Biochemist: The target is a STAS domain-containing protein from Streptomyces.

Target sequence: MWSHAVTGTRLVITLHEDPGIARRAQLAQDISALVRSHRPESVLVVLEDAAESSAALSAVLRAQRDLGMPMTVRAASVAVRRMLEMNGNDDLIVQARTGAAEDSAFTTAV

Starting minibinder: SEEEPAEVLRRGKKLWRLLMEMHANEGAKYSEEELREMRDEAEELARKNPLLEPLRDEVLKFIREVQ

Predicted structure:
């Protein structure tokens, strides 16, 4: 479901697939446990296309809230990035994933 | 007819809040009536708003997964 790597003092967690409702809570706990184990100075969560789901977003947001530390989330979908930004959370930094295309949007473009 | 951008944004926030509340209650058993109400709300919020269809679809996906 996920993989991780440590680069310097940064923990990178890559989510490969949608956890669904059944594994949402476990995913949130796994993210939290990884961060607590590695004690990084910064955390980057990368959402692969299959992981850009409401369940995965809920898990990431839950983990960020429970950890209380800054996290960066990288996603390709504009809609996903807008939803994350709407939470009004200063500790959550949202970035476009490399090669991202504008395919749908929570915007005024229409 | 096309809606004002601000109204689309307000509907999107309501849909997102609905989704996050649904996930927060993951262990709850939902009655048939509750699932119908969730479906109806998501469909109404996305009515004539193609930009909101992905969010509506996430609500419908949730409903399929809990049934």
């Amino acid at each position: 479901m996920w993989s991780h790597a440590v680069t310097g003092t940064r923990l990178v967690i890559t989510l490969h697939e949608d956890p669904g409702i059944a594994r949402r809570a476990q995913l949130a706990q796994d993210i939290s446990a990884l961060v607590r184990s590695h004690r990084p100075e910064s955390v980057l969560v990368v959402l692969e296309d299959a992981a850009e789901s409401s369940a995965a977003l809920s898990a990431v947001l839950r983990a960020q809230r429970d950890l209380g530390m800054p996290m960066t989330v990288r996603a390709a979908s504009v809609a996903v990035r807008r939803m994350l930004e709407m939470n009004g959370n200063d500790d959550l930094i949202v970035q476009a994933r490399t090669g991202a295309a504008e395919d749908s949007a929570f915007t005024t473009a229409v | 007819s096309e809606e004002e951008p601000a109204e689309v944004l307000r509907r999107g926030k309501k849909l997102w809040r609905l989704l996050m509340e649904m996930h927060a209650n993951e262990g709850a058993k939902y009655s048939e009536e509750e699932l119908r109400e969730m479906r109806d709300e998501a469909e109404e919020l996305a009515r004539k708003n193609p930009l909101l269809e992905p969010l509506r679809d996430e609500v419908l996906k949730f409903i399929r997964e809990v049934q």

Structural biologist: Every structure and binding effect we discuss is computed, not measured.

Biochemist: The first step puts aspartate in place of both Glu2 and Glu58 of the binder. Which should bind more tightly, variant or parent sequence?

Structural biologist: The parent sequence, by prediction. Glu2, in a loop, has no steady contact, but Glu58, in the third helix, hydrogen-bonds to the backbone and side chain of target Ser54. The variant has no reliable placement; perhaps aspartate is too short.

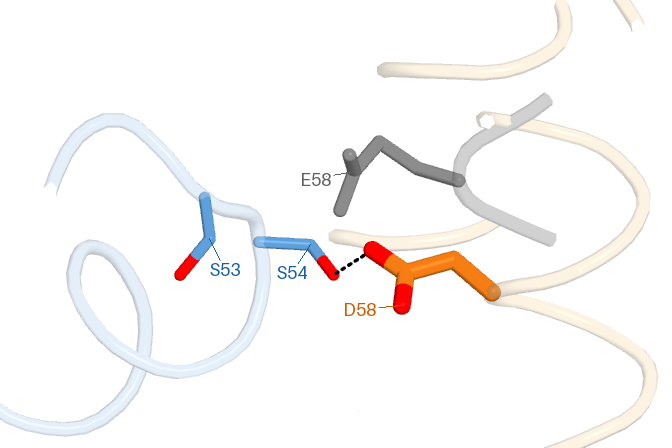
Aspartate in place of Glu58 near target Ser53 and Ser54, with the old side chain gray, the new orange and target residues blue. Throughout, dashed lines are the polar contacts of just the one model drawn; the description keeps to bonds found in a majority of the models.

Biochemist: Does valine in place of Lys13, with arginine in place of Trp16, impair binding?

Structural biologist: Yes, predicted binding suffers badly. In the first helix, Lys13 rests on target Met86, and Trp16 on target Leu57, Met83 and Met86. The model cannot place the variant confidently, plausibly because charged arginine suits that greasy patch poorly.

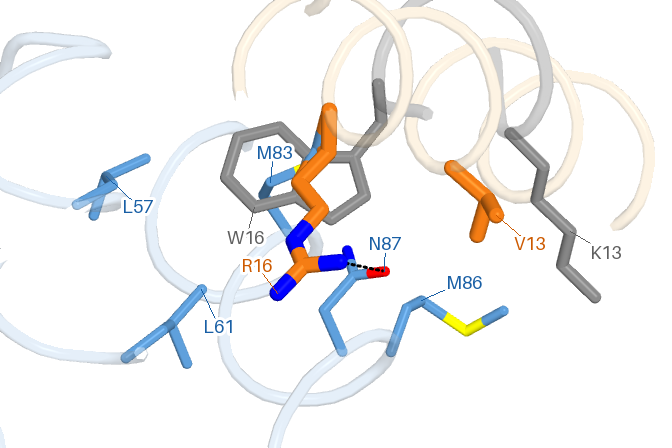
Valine in place of Lys13 and arginine in place of Trp16, near target Leu57, Met83 and Met86.

Biochemist: Does aspartate in place of Leu51, with glutamine in place of Glu58, compromise recognition?

Structural biologist: No, predicted recognition improves greatly, giving a new parent sequence. Loop residue Leu51 only grazes the target, whereas aspartate forms a salt bridge with target Arg82. Glutamine keeps both hydrogen bonds to target Ser54 and also touches Ser53. The binder shifts: Trp16 hydrogen-bonds to the target's Met83 backbone, Met20 reaches target Leu61, and Pro54 meets target Ala79. Either change could be responsible.

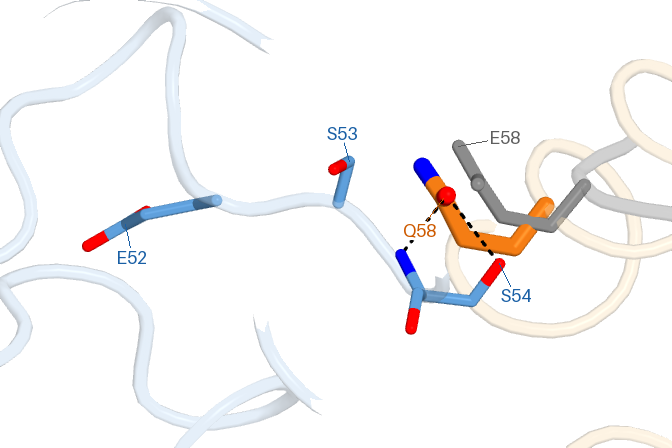
Glutamine in place of Glu58, near target Glu52, Ser53 and Ser54.

Biochemist: Is binding worse with aspartate in place of His23 and phenylalanine in place of Gln58?

Structural biologist: Yes, far worse in the prediction, with no dependable pose. His23, in the first helix, lies against target Arg24, Ser54, Ala55 and Ser58. It and Gln58 both hydrogen-bond to that Ser54. Aspartate lacks the ring, and phenylalanine cannot supply those bonds.

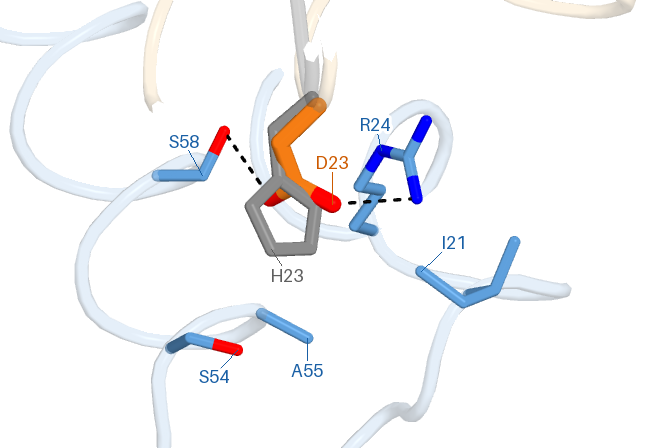
Aspartate in place of His23, near target Arg24, Ser54, Ala55 and Ser58.

Biochemist: What's the likely effect of histidine in place of Trp16 and isoleucine in place of His23?

Structural biologist: A large predicted loss, and the placement becomes uncertain. Histidine probably covers less of the target's Leu57, Met83 and Met86 than tryptophan, while isoleucine has no polar group for target Ser54.

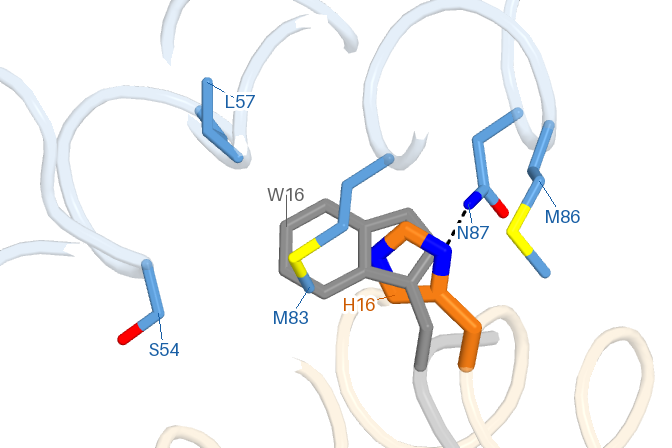
Histidine in place of Trp16, near target Leu57, Met83, Met86 and Asn87.

Biochemist: What's arginine in place of Lys13, with asparagine in place of Glu65, likely to do to binding?

Structural biologist: Likely diminish it sharply. Arginine keeps the contact with target Met86. Asparagine, in the third helix, still touches target Ile21 and removes a like charge near target Asp18, but loses Glu65's hydrogen bond to the Ile21 backbone. Trp16 also loses one to target Asn87. Those losses may outweigh the relief.

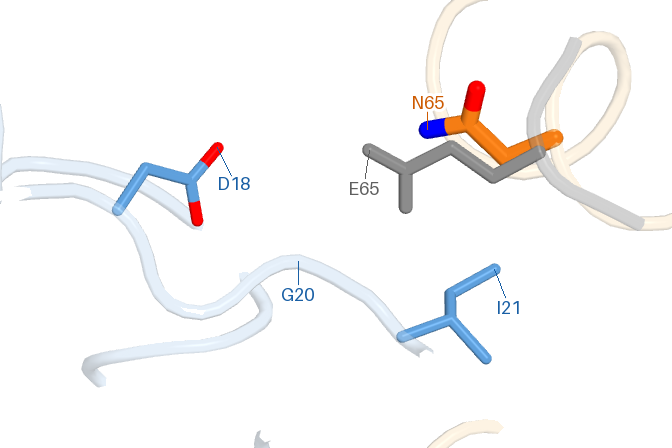
Asparagine in place of Glu65, near target Asp18, Gly20 and Ile21.

Biochemist: Compare tryptophan in place of Asp51, plus tyrosine in place of Leu55, with the parent sequence. Which binds more tightly?

Structural biologist: The parent sequence, by a wide computed margin. Tryptophan trades the bridge to target Arg82 for contact with Ala105 and Phe106. Leu55, in the third helix, only brushes target Met83; tyrosine presses against it and hydrogen-bonds to the target's Ala79 backbone. The binder shifts, and despite new polar contacts elsewhere, Trp16 loses its backbone bond and Met20 leaves target Ser54 and Ser58. The added bulk may displace these anchors.

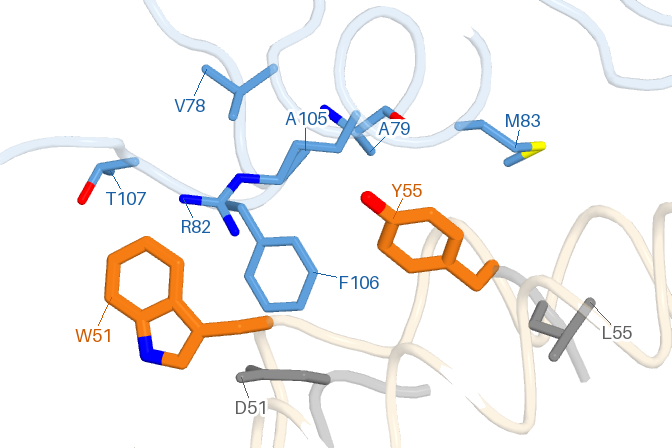
Tryptophan in place of Asp51 and tyrosine in place of Leu55, near target Ala79, Arg82, Met83 and Phe106.

Biochemist: Does methionine in place of Leu19, with lysine in place of Leu55, impair binding?

Structural biologist: Yes, severely, the model predicts, and no convincing pose emerges. Leu19, in the first helix, sits against target Ser54. Lysine may bring an unwelcome charge beside target Met83, though methionine could also contribute.

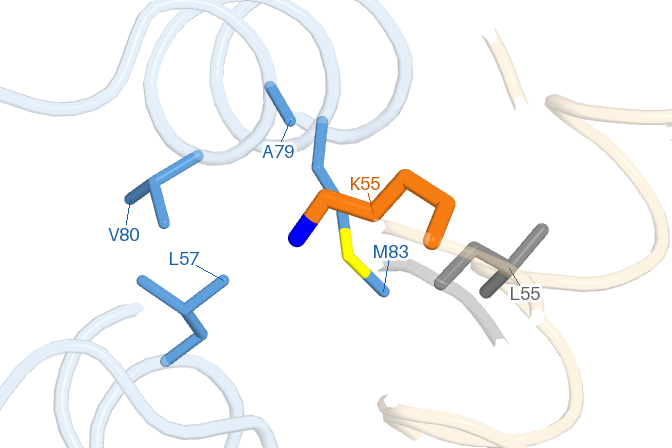
Lysine in place of Leu55, near target Leu57, Ala79, Val80 and Met83.

Biochemist: Does lysine in place of Glu26, with alanine in place of Phe62, compromise recognition?

Structural biologist: Yes, predicted recognition declines. Loop residue Glu26 pairs with target Arg24, which lysine cannot do. Phe62, in the third helix, covers target Ile21, which alanine scarcely reaches. Binder Met22 and His23 gain contact with that isoleucine, apparently without compensating, and Met20 leaves target Leu61.

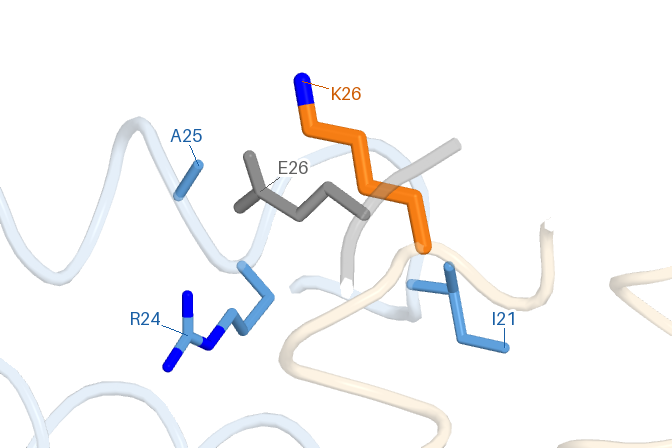
Lysine in place of Glu26, near target Ile21, Arg24 and Ala25.

Biochemist: Is binding worse with arginine in place of Lys13 and alanine in place of Pro54?

Structural biologist: No, it's predicted to be better, and both changes enter the parent sequence. Arginine still lies on target Met86. Proline leans on target Ala79, while alanine only skims Ala79 and Met83. The contacts don't explain the gain, though alanine generally suits helices better. Arginine's presence here suggests asparagine was the earlier problem.

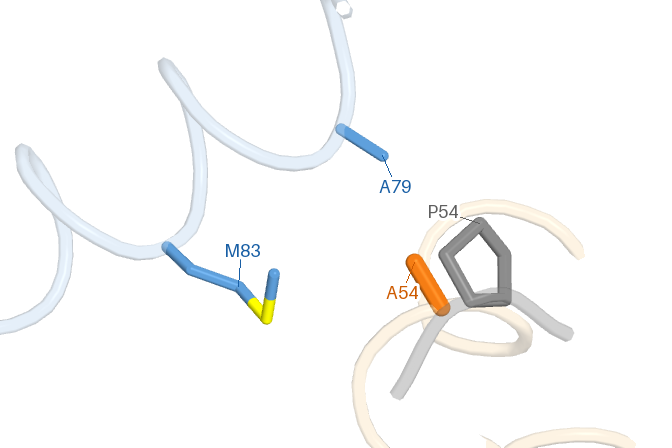
Alanine in place of Pro54, near target Ala79 and Met83.

Biochemist: What's the likely effect of phenylalanine in place of His23 and isoleucine in place of Leu55?

Structural biologist: Likely a large loss in binding, with no trustworthy placement. Phenylalanine keeps a ring but lacks histidine's side-chain hydrogen bond to target Ser54. Isoleucine, branched near the backbone, may also fit the helix less well beside target Met83.

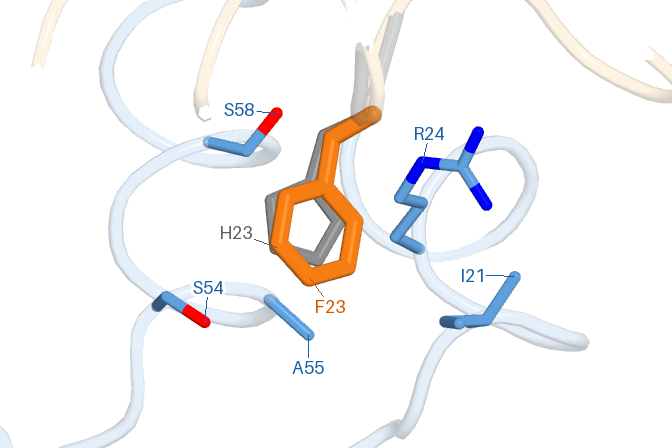
Phenylalanine in place of His23, near target Arg24, Ser54, Ala55 and Ser58.

Biochemist: What's leucine in place of Met20, with phenylalanine in place of Leu55, likely to do to binding?

Structural biologist: Likely diminish it. Met20, in the first helix, spans target Ser54, Ser58 and Leu61; leucine keeps only the last two. Phenylalanine touches target Met83 more fully, without an overall benefit. Methionine's flexible reach may matter.

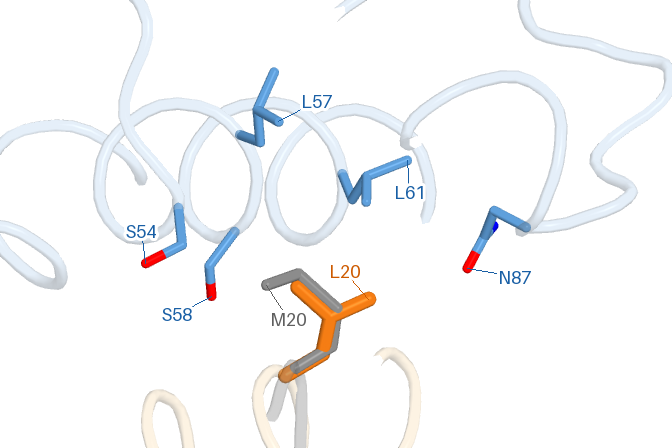
Leucine in place of Met20, near target Ser54, Ser58 and Leu61.

Biochemist: Which binds more tightly, the parent sequence or a variant with leucine in place of Asp51 and valine in place of Leu55?

Structural biologist: The prediction strongly favors the parent sequence. Leucine gives up the bridge to target Arg82 for Val78, Ala79 and Phe106, and valine settles against target Met83. As the binder shifts, Trp16 gains target Leu61 but loses Ser54, Met86 and its backbone bond to Met83. The salt bridge may help hold the binder in register.

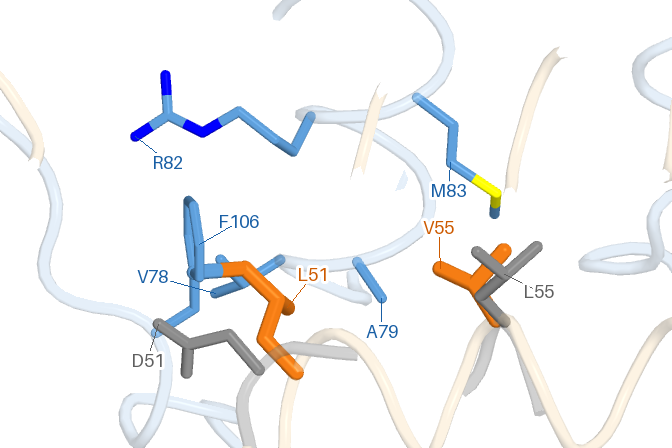
Leucine in place of Asp51 and valine in place of Leu55, near target Ala79, Arg82 and Met83, with the old binder laid onto the new pose.

Biochemist: Does isoleucine in place of Met20, with glutamate in place of Phe62, impair binding?

Structural biologist: Yes, heavily in the prediction, and the pose is unresolved. Isoleucine may not match methionine's span across target Ser54, Ser58 and Leu61, and glutamate offers a charge to the target's nonpolar Ile21.

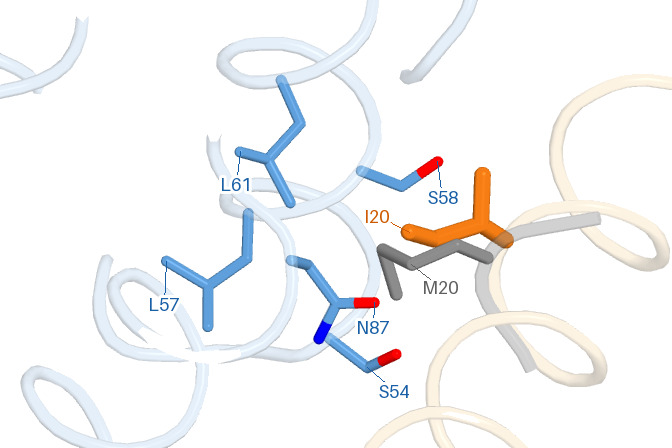
Isoleucine in place of Met20, near target Ser54, Ser58 and Leu61.

Biochemist: Does alanine in place of Glu2, with lysine in place of Leu18, compromise recognition?

Structural biologist: No, predicted recognition improves, so this becomes the parent sequence. Neither position, in the opening loop and first helix, steadily touches the target before or after. Elsewhere, His23 gains a hydrogen bond to target Arg24, and Glu26 trades one to the target's Ala25 backbone for a salt bridge with Arg62. Any effect seems indirect.

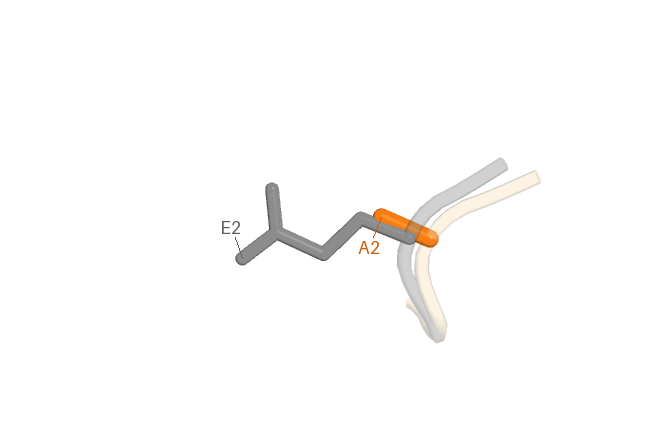
Alanine in place of Glu2, with no target residue close enough to draw.

Biochemist: Is binding worse with lysine in place of Glu26 and glutamate in place of Lys61?

Structural biologist: Yes, predicted to be far worse, with no credible placement. Glu26 pairs with target Arg62, and Lys61, in the third helix, with target Asp18. Reversing both charges probably turns attractions into repulsions.

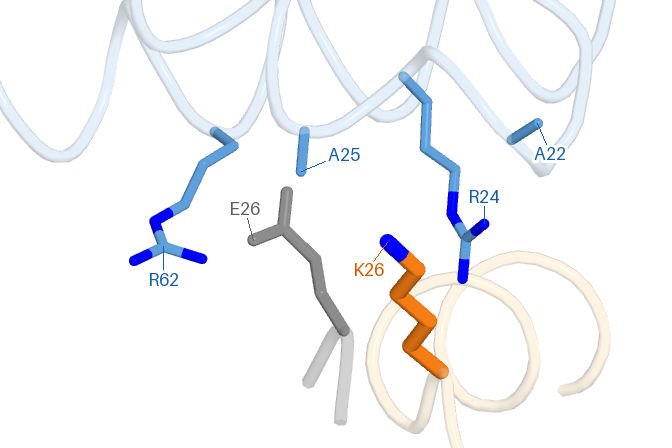
Lysine in place of Glu26, near target Arg24, Ala25 and Arg62.

Biochemist: Which design comes out best overall?

Structural biologist: The one carrying Ala2, Arg13, Lys18, Asp51, Ala54 and Gln58. Its interface is confidently modelled, and its predicted binding is far better than at the start.

Final sequence: SAEEPAEVLRRGRKLWRKLMEMHANEGAKYSEEELREMRDEAEELARKNPDLEALRDQVLKFIREVQ

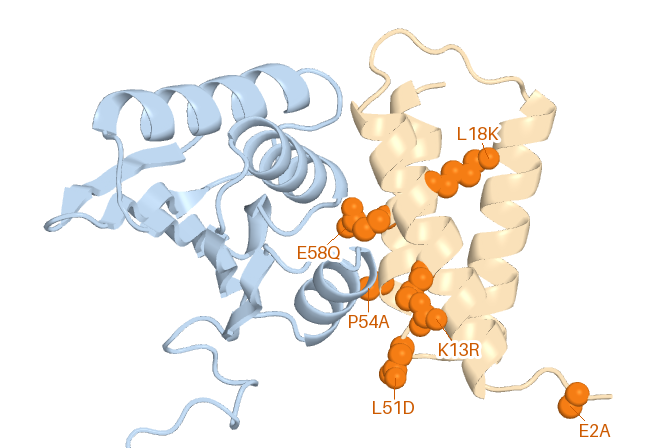
The final complex, with the target pale blue, the binder pale orange and side chains differing from the start as orange spheres.

Biochemist: What does this target want from a binder?

Structural biologist: Changes came in pairs, so individual roles are inferred. The predictions favor a large aromatic, Trp16, over target Leu57, Met83 and Met86, with flexible Met20 reaching target Leu61 and nonpolar Phe62 covering target Ile21. Target Ser54 suits hydrogen-bonding partners, His23 and Gln58, with Leu19 alongside. Complementary charges surround these: binder Asp51 with target Arg82, Glu26 with target Arg62 or Arg24, and Lys61 with target Asp18.

They disfavor reversing those charges, charging the greasy contacts, making position 51 hydrophobic, shortening Glu65, or replacing His23. Binder Leu55 also looks worth keeping despite its light contact, since every variant replacing it fares worse in the predictions.